# Design review: a nanobody against a bacterial AAA+ ATPase domain-containing protein

Target, an AAA+ ATPase domain-containing protein from bacteria: MRCNGTAPITLAFAHLNLRFNPFGELDPQERARVAVLPPLEVRSGEVVQVMGEAGRGKTTHLLAWHAATPASGYEYVPEGSDRLRTRDLPTVFFADEVQRLCRRDLDRLFRSVDRLVIATHADLAPLARRPVRTLVLEGLDLDKLEGIVSRRIEAARRGAGPVPSLSRASLAALIRRFGDDLRSLEAHLYEVFQSLEEPCDVEV

Starting binder, a nanobody, with each chain numbered sequentially as shown: EVQLVESGGGLVQAGGSLGLSCSASGLIFRLNIMGWYRQAPGKQREFVARISVSGYPSYADTVKGRFTISRDNAKNTVYLQMNSLKPEDTAVYYCSSLEDYFILYWGQGTLVTVSS

The two are predicted to dock like this:
């Protein structure tokens, strides 16, 4: 409300020392290309089970590890399907949403793949009848959110000097409100930044 | 190309101290969460410490009070000061860098051996 001497319209967000709103949509490919865990080593005969709630990056991790593993296969089991589409299973295989598979296909997967990595909402280790190592993907935490927000703001920075910032208290409030629903959290910050009048510690 | 290069590893007696450092290149250091992990023979790599983009440290319970993580953004370097070392601290220590929640980089590791 105290926007005196508004900059010319050709420099949107200049009043914030930004070139654009930091919280616009990310390229979906950028979201899919990253790994959060260290490089994965799967022993002969081993199943690695990646567990976490939806949106915790299970698919992102599997795709990153698959891309780094020559001669491996990958399959995502879509909602509404209970069938494994891959017929000739390779020695190393990455299978996503495997809790959706019917028992016959799940058993085939466990029997047929030497080095198997699965992503699942449910603990399938009792059904594997072979060694299983379980990795649990942690959700969004305060440090990760701070990093995301800082990087997005700095990528939009126009020049030297102050830019809007979020305190750790504000970041904690976002986590309390949105949990690890990063998409909704970013959409909220988009609206906040659209209405900011000056570089400040952002109220959320 | 992102590179993380650890240094400062070596042999130290139990109760002693050792400082590790990690130099980073090919990334915007001040925008990355920096961390240390370790891997003892036959075990999975485990979290040791991390330091947020604003400098807020976090530690594994097993090292709290004994280890201190710090960063120097001007030098693109993260440090791990290890005090009151125990034989169970013996491991290869890996520097880590987390960019944008998802992009994780690793160093090659430096061996720390704590003898009794």
């Amino acid at each position: 409300m105290r926007c005196n001497g508004t900059a010319p319209i050709t420099l949107a967000f200049a009043h914030l020392n930004l070139r654009f709103n930091p919280f616009g949509e990310l390229d979906p490919q950028e979201r899919a290309r990253v790994a959060v865990l260290p490089p994965l080593e799967v022993r002969s005969g081993e199943v690695v089970q990646v567990m976490g709630e939806a949106g915790r990056g299970k698919t992102t991790h599997l795709l990153a590890w698959h891309a780094a593993t020559p001669a491996s296969g990958y399959e995502y089991v879509p909602e509404g399907s209970d069938r494994l589409r891959t017929r000739d299973l390779p020695t190393v295989f990455f299978a996503d949403e495997v809790q959706r598979l019917c028992r016959r296909d799940l058993d085939r997967l466990f029997r047929s793949v030497d080095r198997l990595v699965i992503a699942t909402h449910a603990d399938l280790a009792p059904l594997a009848r072979r060694p299983v190592r379980t990795l649990v993907l942690e959700g969004l935490d305060l440090d990760k959110l701070e990093g995301i927000v800082s990087r997005r703001i700095e990528a939009a920075r126009r020049g030297a000097g102050p830019v809007p910032s979020l305190s750790r208290a504000s970041l904690a409030a976002l986590i309390r409100r949105f949990g690890d629903d990063l998409r909704s959290l970013e959409a909220h910050l988009y609206e906040v930044f659209q209405s900011l009048e000056e570089p400040c510690d952002v109220e959320v | 190309e992102v590179q993380l290069v650890e240094s400062g590893g070596g042999l130290v007696q139990a109760g002693g101290s050792l400082g590790l450092s990690c130099s980073a290149s090919g990334l915007i250091f001040r925008l990355n969460i920096m961390g240390w992990y370790r891997q003892a023979p036959g075990k999975q790599r485990e979290f040791v410490a991390r330091i947020s983009v604003s400098g807020y440290p976090s530690y594994a319970d097993t090292v709290k009070g004994r280890f201190t993580i710090s960063r120097d953004n001007a030098k693109n370097t993260v440090y791990l000061q290890m005090n009151s070392l125990k034989p169970e601290d013996t491991a290869v220590y890996y520097c880590s860098s987390l960019e944008d929640y998802f992009i994780l980089y690793w160093g090659q590791g430096t061996l720390v051996t704590v003898s009794s």

Every structure and every verdict on binding below comes from computation; nothing here has been measured.

## CDR1 and CDR2 over the target's helix

Round 1. Think of I28→W/L31→H/V53→T as a predicted downgrade to binding. In the parent, L31 in CDR1 packs against target S150, R151 and E154, and its backbone hydrogen-bonds to R151. V53 in CDR2 rests on target E146 and G147, while I28 has only slight contact with R151. The model doesn't settle on a placement for the variant, so its new contacts are unknown. One plausible factor is that histidine and threonine are more polar than the leucine and valine they replace. The three mutations can't be separated, and the starting design stays the parent.

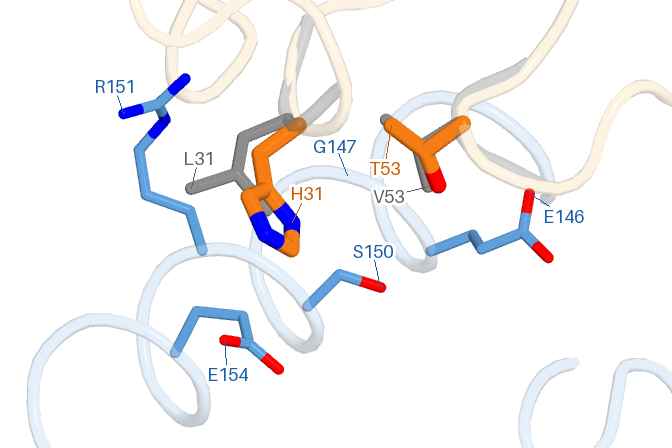
L31→H and V53→T beside target E146, G147, S150, R151 and E154, with the variant laid onto the parent's pose; old side chains are gray, new ones orange and target residues blue. The close-ups each come from a single predicted structure, whose polar contacts are dashed; a bond that most other predictions lack is treated as absent in the text.

Round 2. In the V53→G variant, the interaction with the target is predicted to be weakened. This mutation stands alone, so the loss belongs to it. Valine covers E146 and G147 on the target's helix; glycine has no side chain to do so, which probably explains the result. The variant's own pose is unresolved. The parent keeps V53.

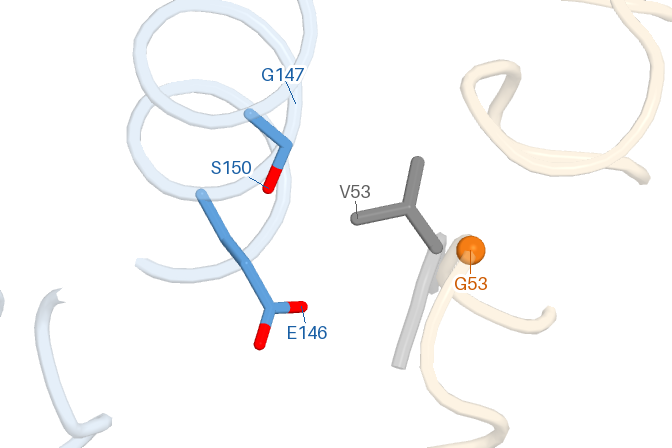
V53→G near target E146, G147 and S150, with the variant laid onto the parent's pose.

Round 3. For this binder, S52→G is predicted to hinder binding badly. S52, also in CDR2, packs on target D143 and hydrogen-bonds to E146. Glycine lacks the hydroxyl group, so the likely cost is that polar contact with an acidic residue. No reliable pose shows what replaces it. S52 stays in the parent.

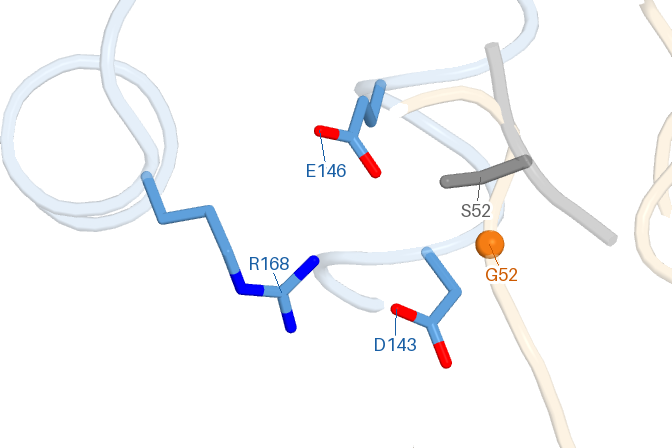
S52→G near target D143, E146 and R168.

## CDR2 and CDR3 together

Round 4. Once S54→T/E99→Q/F102→I is introduced, the binder is predicted to become a weaker one. In the parent, S54 in CDR2 hydrogen-bonds to target E146. In CDR3, E99 forms a salt bridge with R151, and F102 packs on V34 while pairing through its backbone with A35 and V36. Glutamine is neutral, so it can't keep the salt bridge, which may be part of the loss. The blame can't be divided among the three, and the variant's contacts are not resolved. None is carried forward.

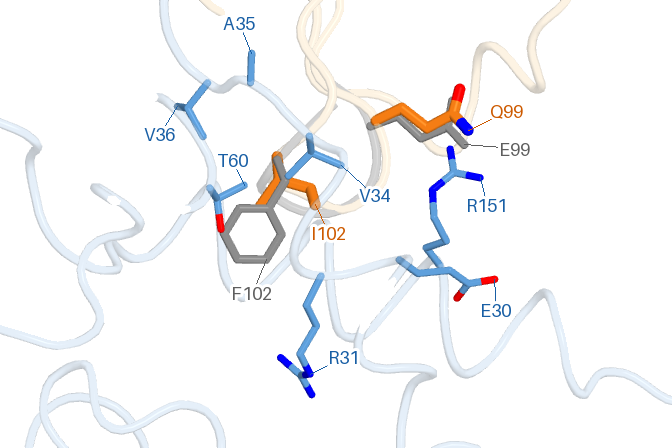
F102→I and E99→Q near target E30, R31, V34, A35, V36, T60 and R151, with the variant laid onto the parent's pose.

Round 5. The S52→N variant is predicted to bind the target far less strongly than the parent. The parent's serine touches D143 and hydrogen-bonds to E146. Asparagine is polar too, but bulkier, so a lack of room is a reasonable inference; the modelled pose is too uncertain to confirm it. Serine remains at 52.

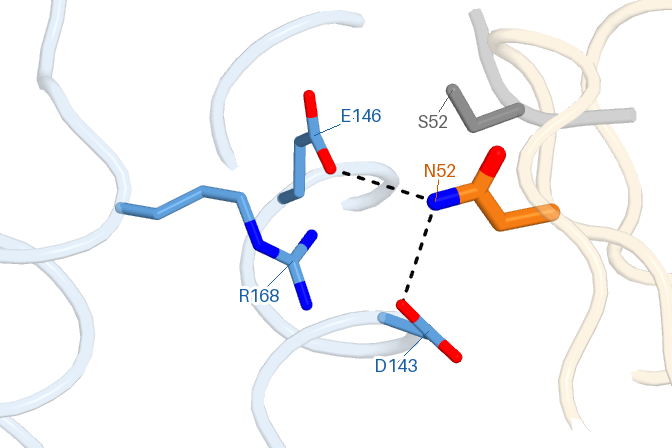
S52→N near target D143, E146 and R168.

Round 6. The V53→L/S54→R/L104→A variant is predicted to show much weaker binding than the parent. V53 and S54 meet target E146 in CDR2, with V53 also on G147, while L104 in CDR3 packs on L37 and P38. Alanine is much smaller than leucine and probably covers less of that nonpolar surface. How much each mutation contributes is unknown, as is the variant's actual placement. The parent is unchanged.

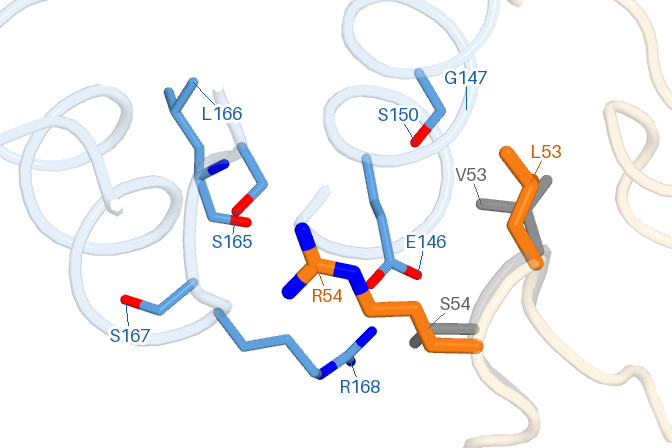
S54→R and V53→L near target E146, G147, S150, S165, L166, S167 and R168, with the variant laid onto the parent's pose.

Round 7. Think of S58→Y as a severe downgrade to binding, at least as predicted. S58 sits at the end of CDR2 and has only marginal contact with target D143, so there is little for the mutation to lose. The more likely problem is size: tyrosine brings a large ring to a place held by a small side chain. The contacts themselves don't settle the matter. S58 stays.

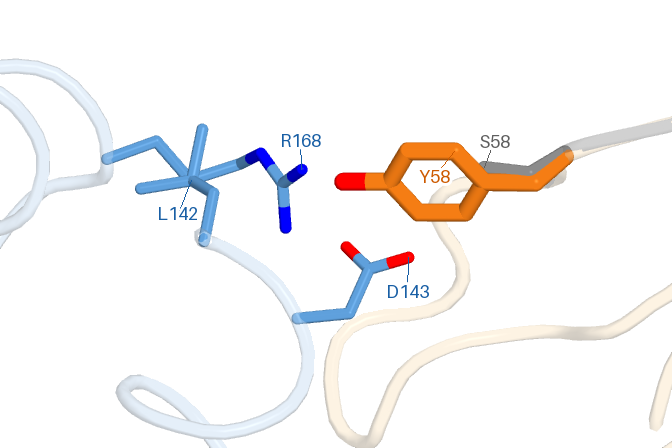
S58→Y near target L142, D143 and R168, with the variant laid onto the parent's pose.

## CDR3 along the target's strand and loop

Round 8. In the Y101→L variant, the interaction with the target is predicted to be strengthened. Y101, in CDR3, packs on target L140, K144 and I148; L101 keeps K144 and I148 but gives up L140. Leucine is smaller and wholly nonpolar, which may suit this spot better, though the contact list alone doesn't explain a gain. The mutation is tested by itself, so the credit is its own. L101 enters the parent.

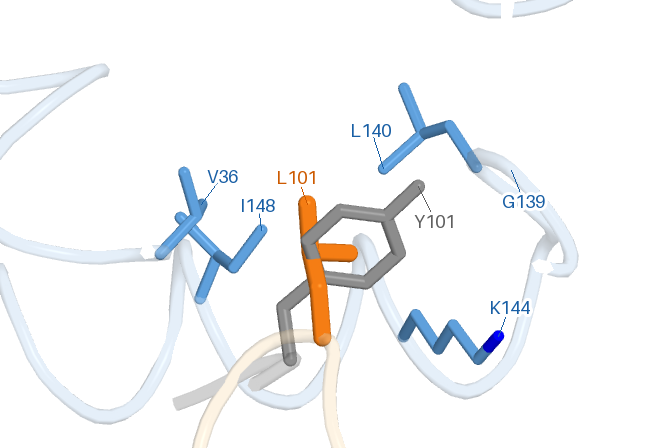
Y101→L near target V36, G139, L140, K144 and I148, with the old binder laid onto the new pose.

Round 9. For this binder, N32→D/V53→L/L101→Y is predicted to hinder binding strongly. N32 in CDR1 hydrogen-bonds to target R151, V53 packs on E146 and G147, and L101 packs on K144 and I148. L101→Y restores the tyrosine that has just fared worse than leucine on its own, so it probably contributes. The effects of the other two stay open, because the variant has no dependable pose. The parent keeps N32, V53 and L101.

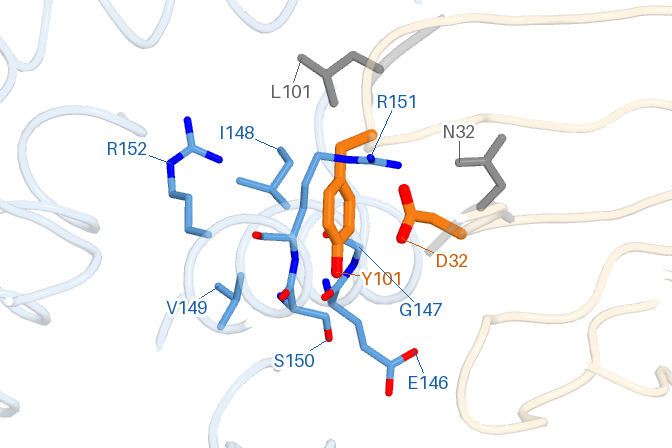
L101→Y and N32→D near target E146, G147, I148, V149, S150, R151 and R152, with the variant laid onto the parent's pose.

Round 10. Once N32→A/L98→Y/L104→V is introduced, the binder is predicted to become a tighter one. The pose shifts. A32 loses the hydrogen bond to target R151, and L31's backbone loses its own. In CDR3, L98 touched only K144, whereas Y98 packs on K144 and E138 and hydrogen-bonds to E138. V104 now packs on L135, and L101 pairs with E138 backbone to backbone. Tyrosine can offer both a ring and a polar group, a likely advantage beside E138, but the three mutations share the credit. All three join the parent.

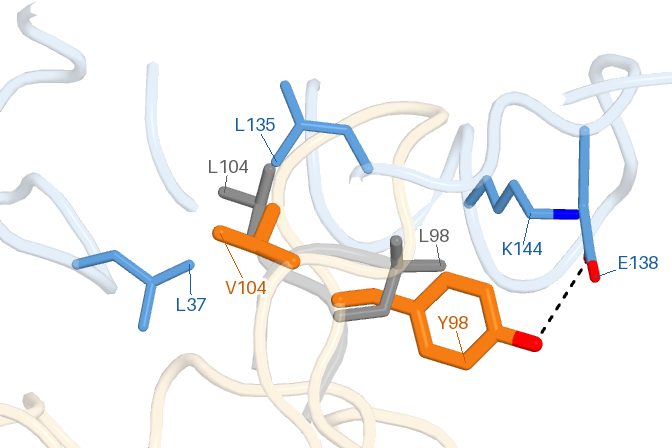
L98→Y and L104→V near target L37, L135, E138 and K144, with the old binder laid onto the new pose.

Round 11. The A32→K/L101→I/I103→R variant is predicted to bind far less strongly than the parent. I103 in CDR3 packs on target V136 and E138 and pairs with V136 through its backbone; R103 has no lasting contact. I101 keeps K144 but loses L137, L140 and the backbone pairing with E138. K32 only grazes R151, where two positive charges would be expected to repel. Which mutation does most harm is unclear, and none is kept.

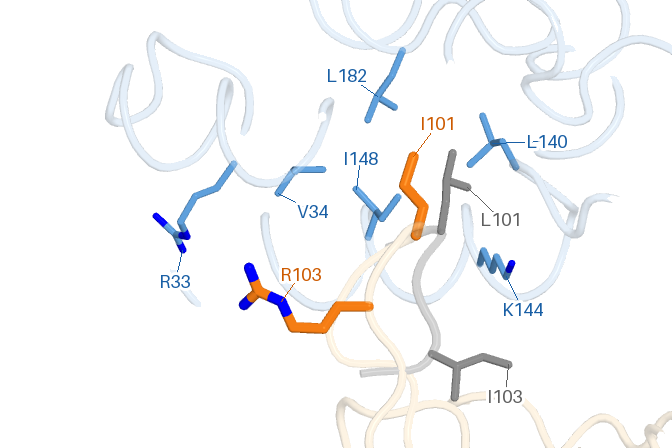
L101→I and I103→R near target R33, V34, L140, K144, I148 and L182, with the old binder laid onto the new pose.

## Charged contacts and the CDR3 tip

Round 12. The L27→I/I33→K/R50→L variant is expected to show much weaker binding than the parent, again as a prediction. R50 in CDR2 makes salt bridges with target D141 and D143, and I33 in CDR1 packs on D143 and K144; L27 has no lasting contact. Leucine carries no charge, so losing R50's attraction to two acids is a likely cause. The variant's pose is not clear enough to weigh the other two changes. R50, I33 and L27 remain.

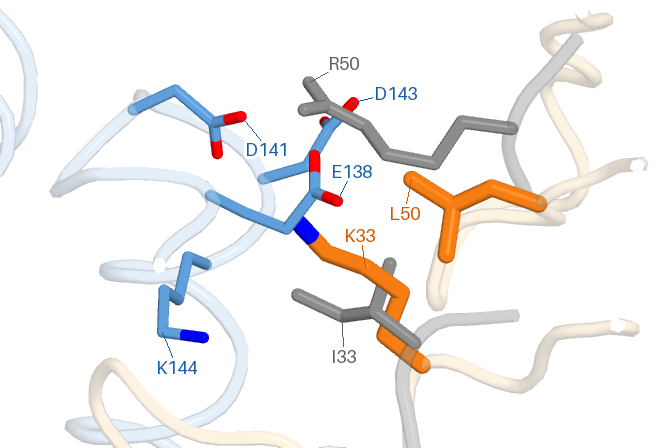
R50→L and I33→K near target E138, D141, D143 and K144.

Round 13. Think of V53→L/Y98→L/L101→Y as a steep downgrade to binding, according to the prediction. The pose shifts again. L98 loses Y98's contacts with target E138 and K144, and Y101 moves to H61 and L137 without the backbone pairing to E138. L53 holds G147 but not E146. Leucine can't replace tyrosine's polar contact with E138, which may matter here, though the mutations arrive together. The parent stands.

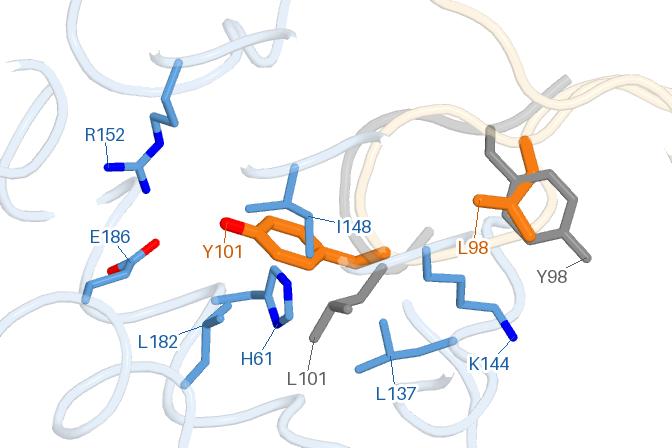
L101→Y and Y98→L near target H61, L137, K144, I148, R152, L182 and E186.

Round 14. In the A32→D/D100→G/V104→K variant, the interaction with the target is predicted to be strengthened. D100 in CDR3 had a salt bridge with target R151 and packed on I148; G100 has only faint contact with K144 and I148. D32 in CDR1 now makes a salt bridge with R151, so an acid still answers that positive charge. K104 keeps V104's packing on L135, and F102 gains P38. These contacts don't show which mutation brings the gain. All three are carried forward.

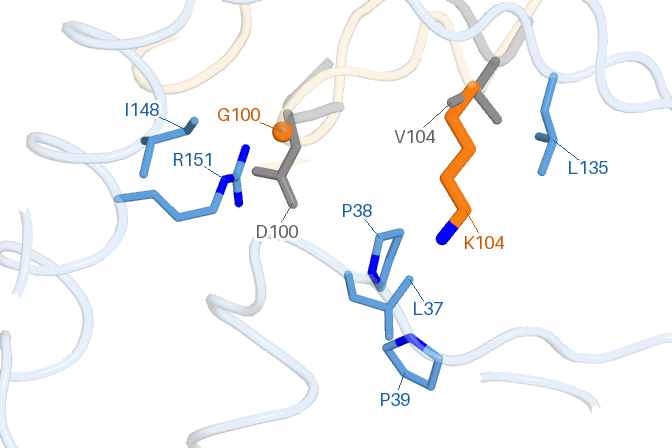
D100→G and V104→K near target L37, P38, P39, L135, I148 and R151.

Round 15. For this binder, D32→N/V53→L/Y98→L is predicted to be binding-neutral. N32 exchanges the salt bridge with target R151 for a hydrogen bond, while E99 regains a salt bridge to the same arginine. L53 still covers E146 and G147. L98 keeps K144 but loses E138, and R50 loses its salt bridge to E138. The renewed E99 pairing may offset some losses. With no predicted advantage, the parent is left as it was.

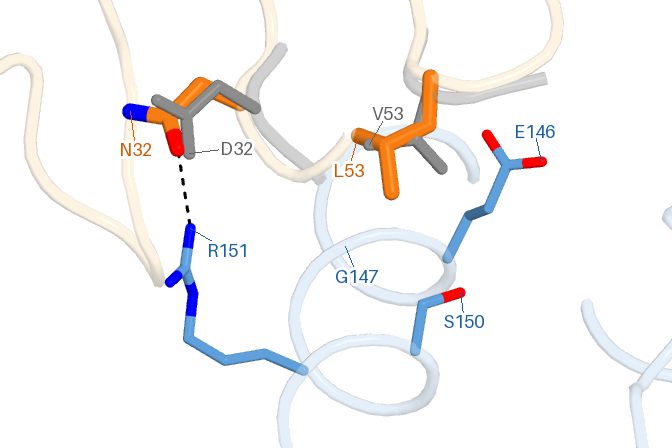
V53→L and D32→N near target E146, G147, S150 and R151.

Round 16. Once L31→E/Y98→G/L101→M is introduced, the binder is predicted to become a much weaker one. E31 gains a salt bridge with target R151, but R30 loses its salt bridge with E154 and R50 loses the one with E138. G98 has no lasting contact where Y98 met E138 and K144, a likely cost of removing the side chain. M101 keeps the backbone pairing with E138 and the packing on L140, but not K144. The separate effects are unknown, and the parent is retained.

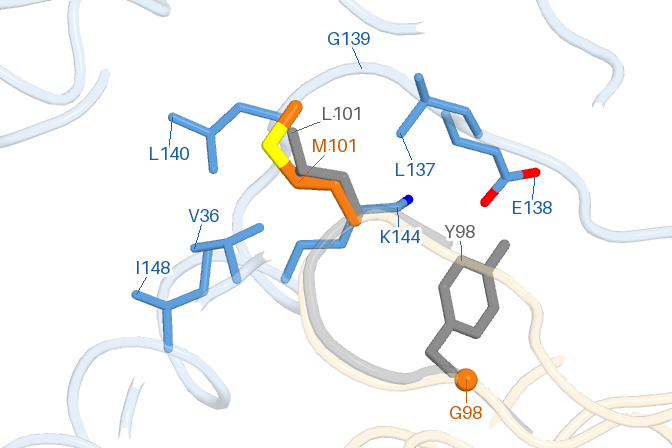
L101→M and Y98→G near target V36, L137, E138, G139, L140, K144 and I148.

## The best design

The best design is the parent from round 14. It differs from the start by N32→D/L98→Y/D100→G/Y101→L/L104→K and is predicted to bind far better, with moderate confidence in its modelled interface.

Final binder: EVQLVESGGGLVQAGGSLGLSCSASGLIFRLDIMGWYRQAPGKQREFVARISVSGYPSYADTVKGRFTISRDNAKNTVYLQMNSLKPEDTAVYYCSSYEGLFIKYWGQGTLVTVSS

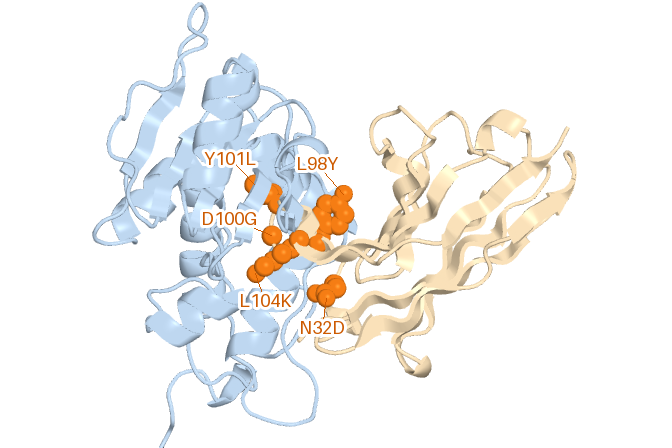
The whole final complex, with the target in pale blue, the binder in pale orange and the side chains that differ from the start as orange spheres.

## What this target wants from a binder

The predictions favor a CDR2 that stays compact over the target's helix. Position 52 wants serine: glycine and asparagine each fail alone. Position 53 wants a nonpolar side chain; glycine fails alone, while leucine appears in several losing groups but also in the neutral one. Position 58 should stay small, since tyrosine fails alone. R50 suits the acids E138, D141 and D143, though its loss was tested only in company.

In CDR3, leucine at 101 is the best-supported change, having beaten tyrosine by itself. Isoleucine and methionine there appear only in losing groups. Tyrosine at 98 suits E138 and K144, but leucine is tolerated in one combination. F102 and I103 supply nonpolar packing along the target's strand, and arginine at 103 is best avoided, with the caution that it was never tested alone. At 104, both valine and lysine reach L135 in improved groups.

Target R151 favors an acidic or polar partner. D32 serves in the best design, and N32 with E99 does so in the neutral variant. Yet D32 also appears in a losing group, so it is no guarantee. Lysine at 32 is a poor prospect on charge grounds. Above all, avoid stripping side chains from CDR2, crowding its small serines, or trading away charges that already have partners.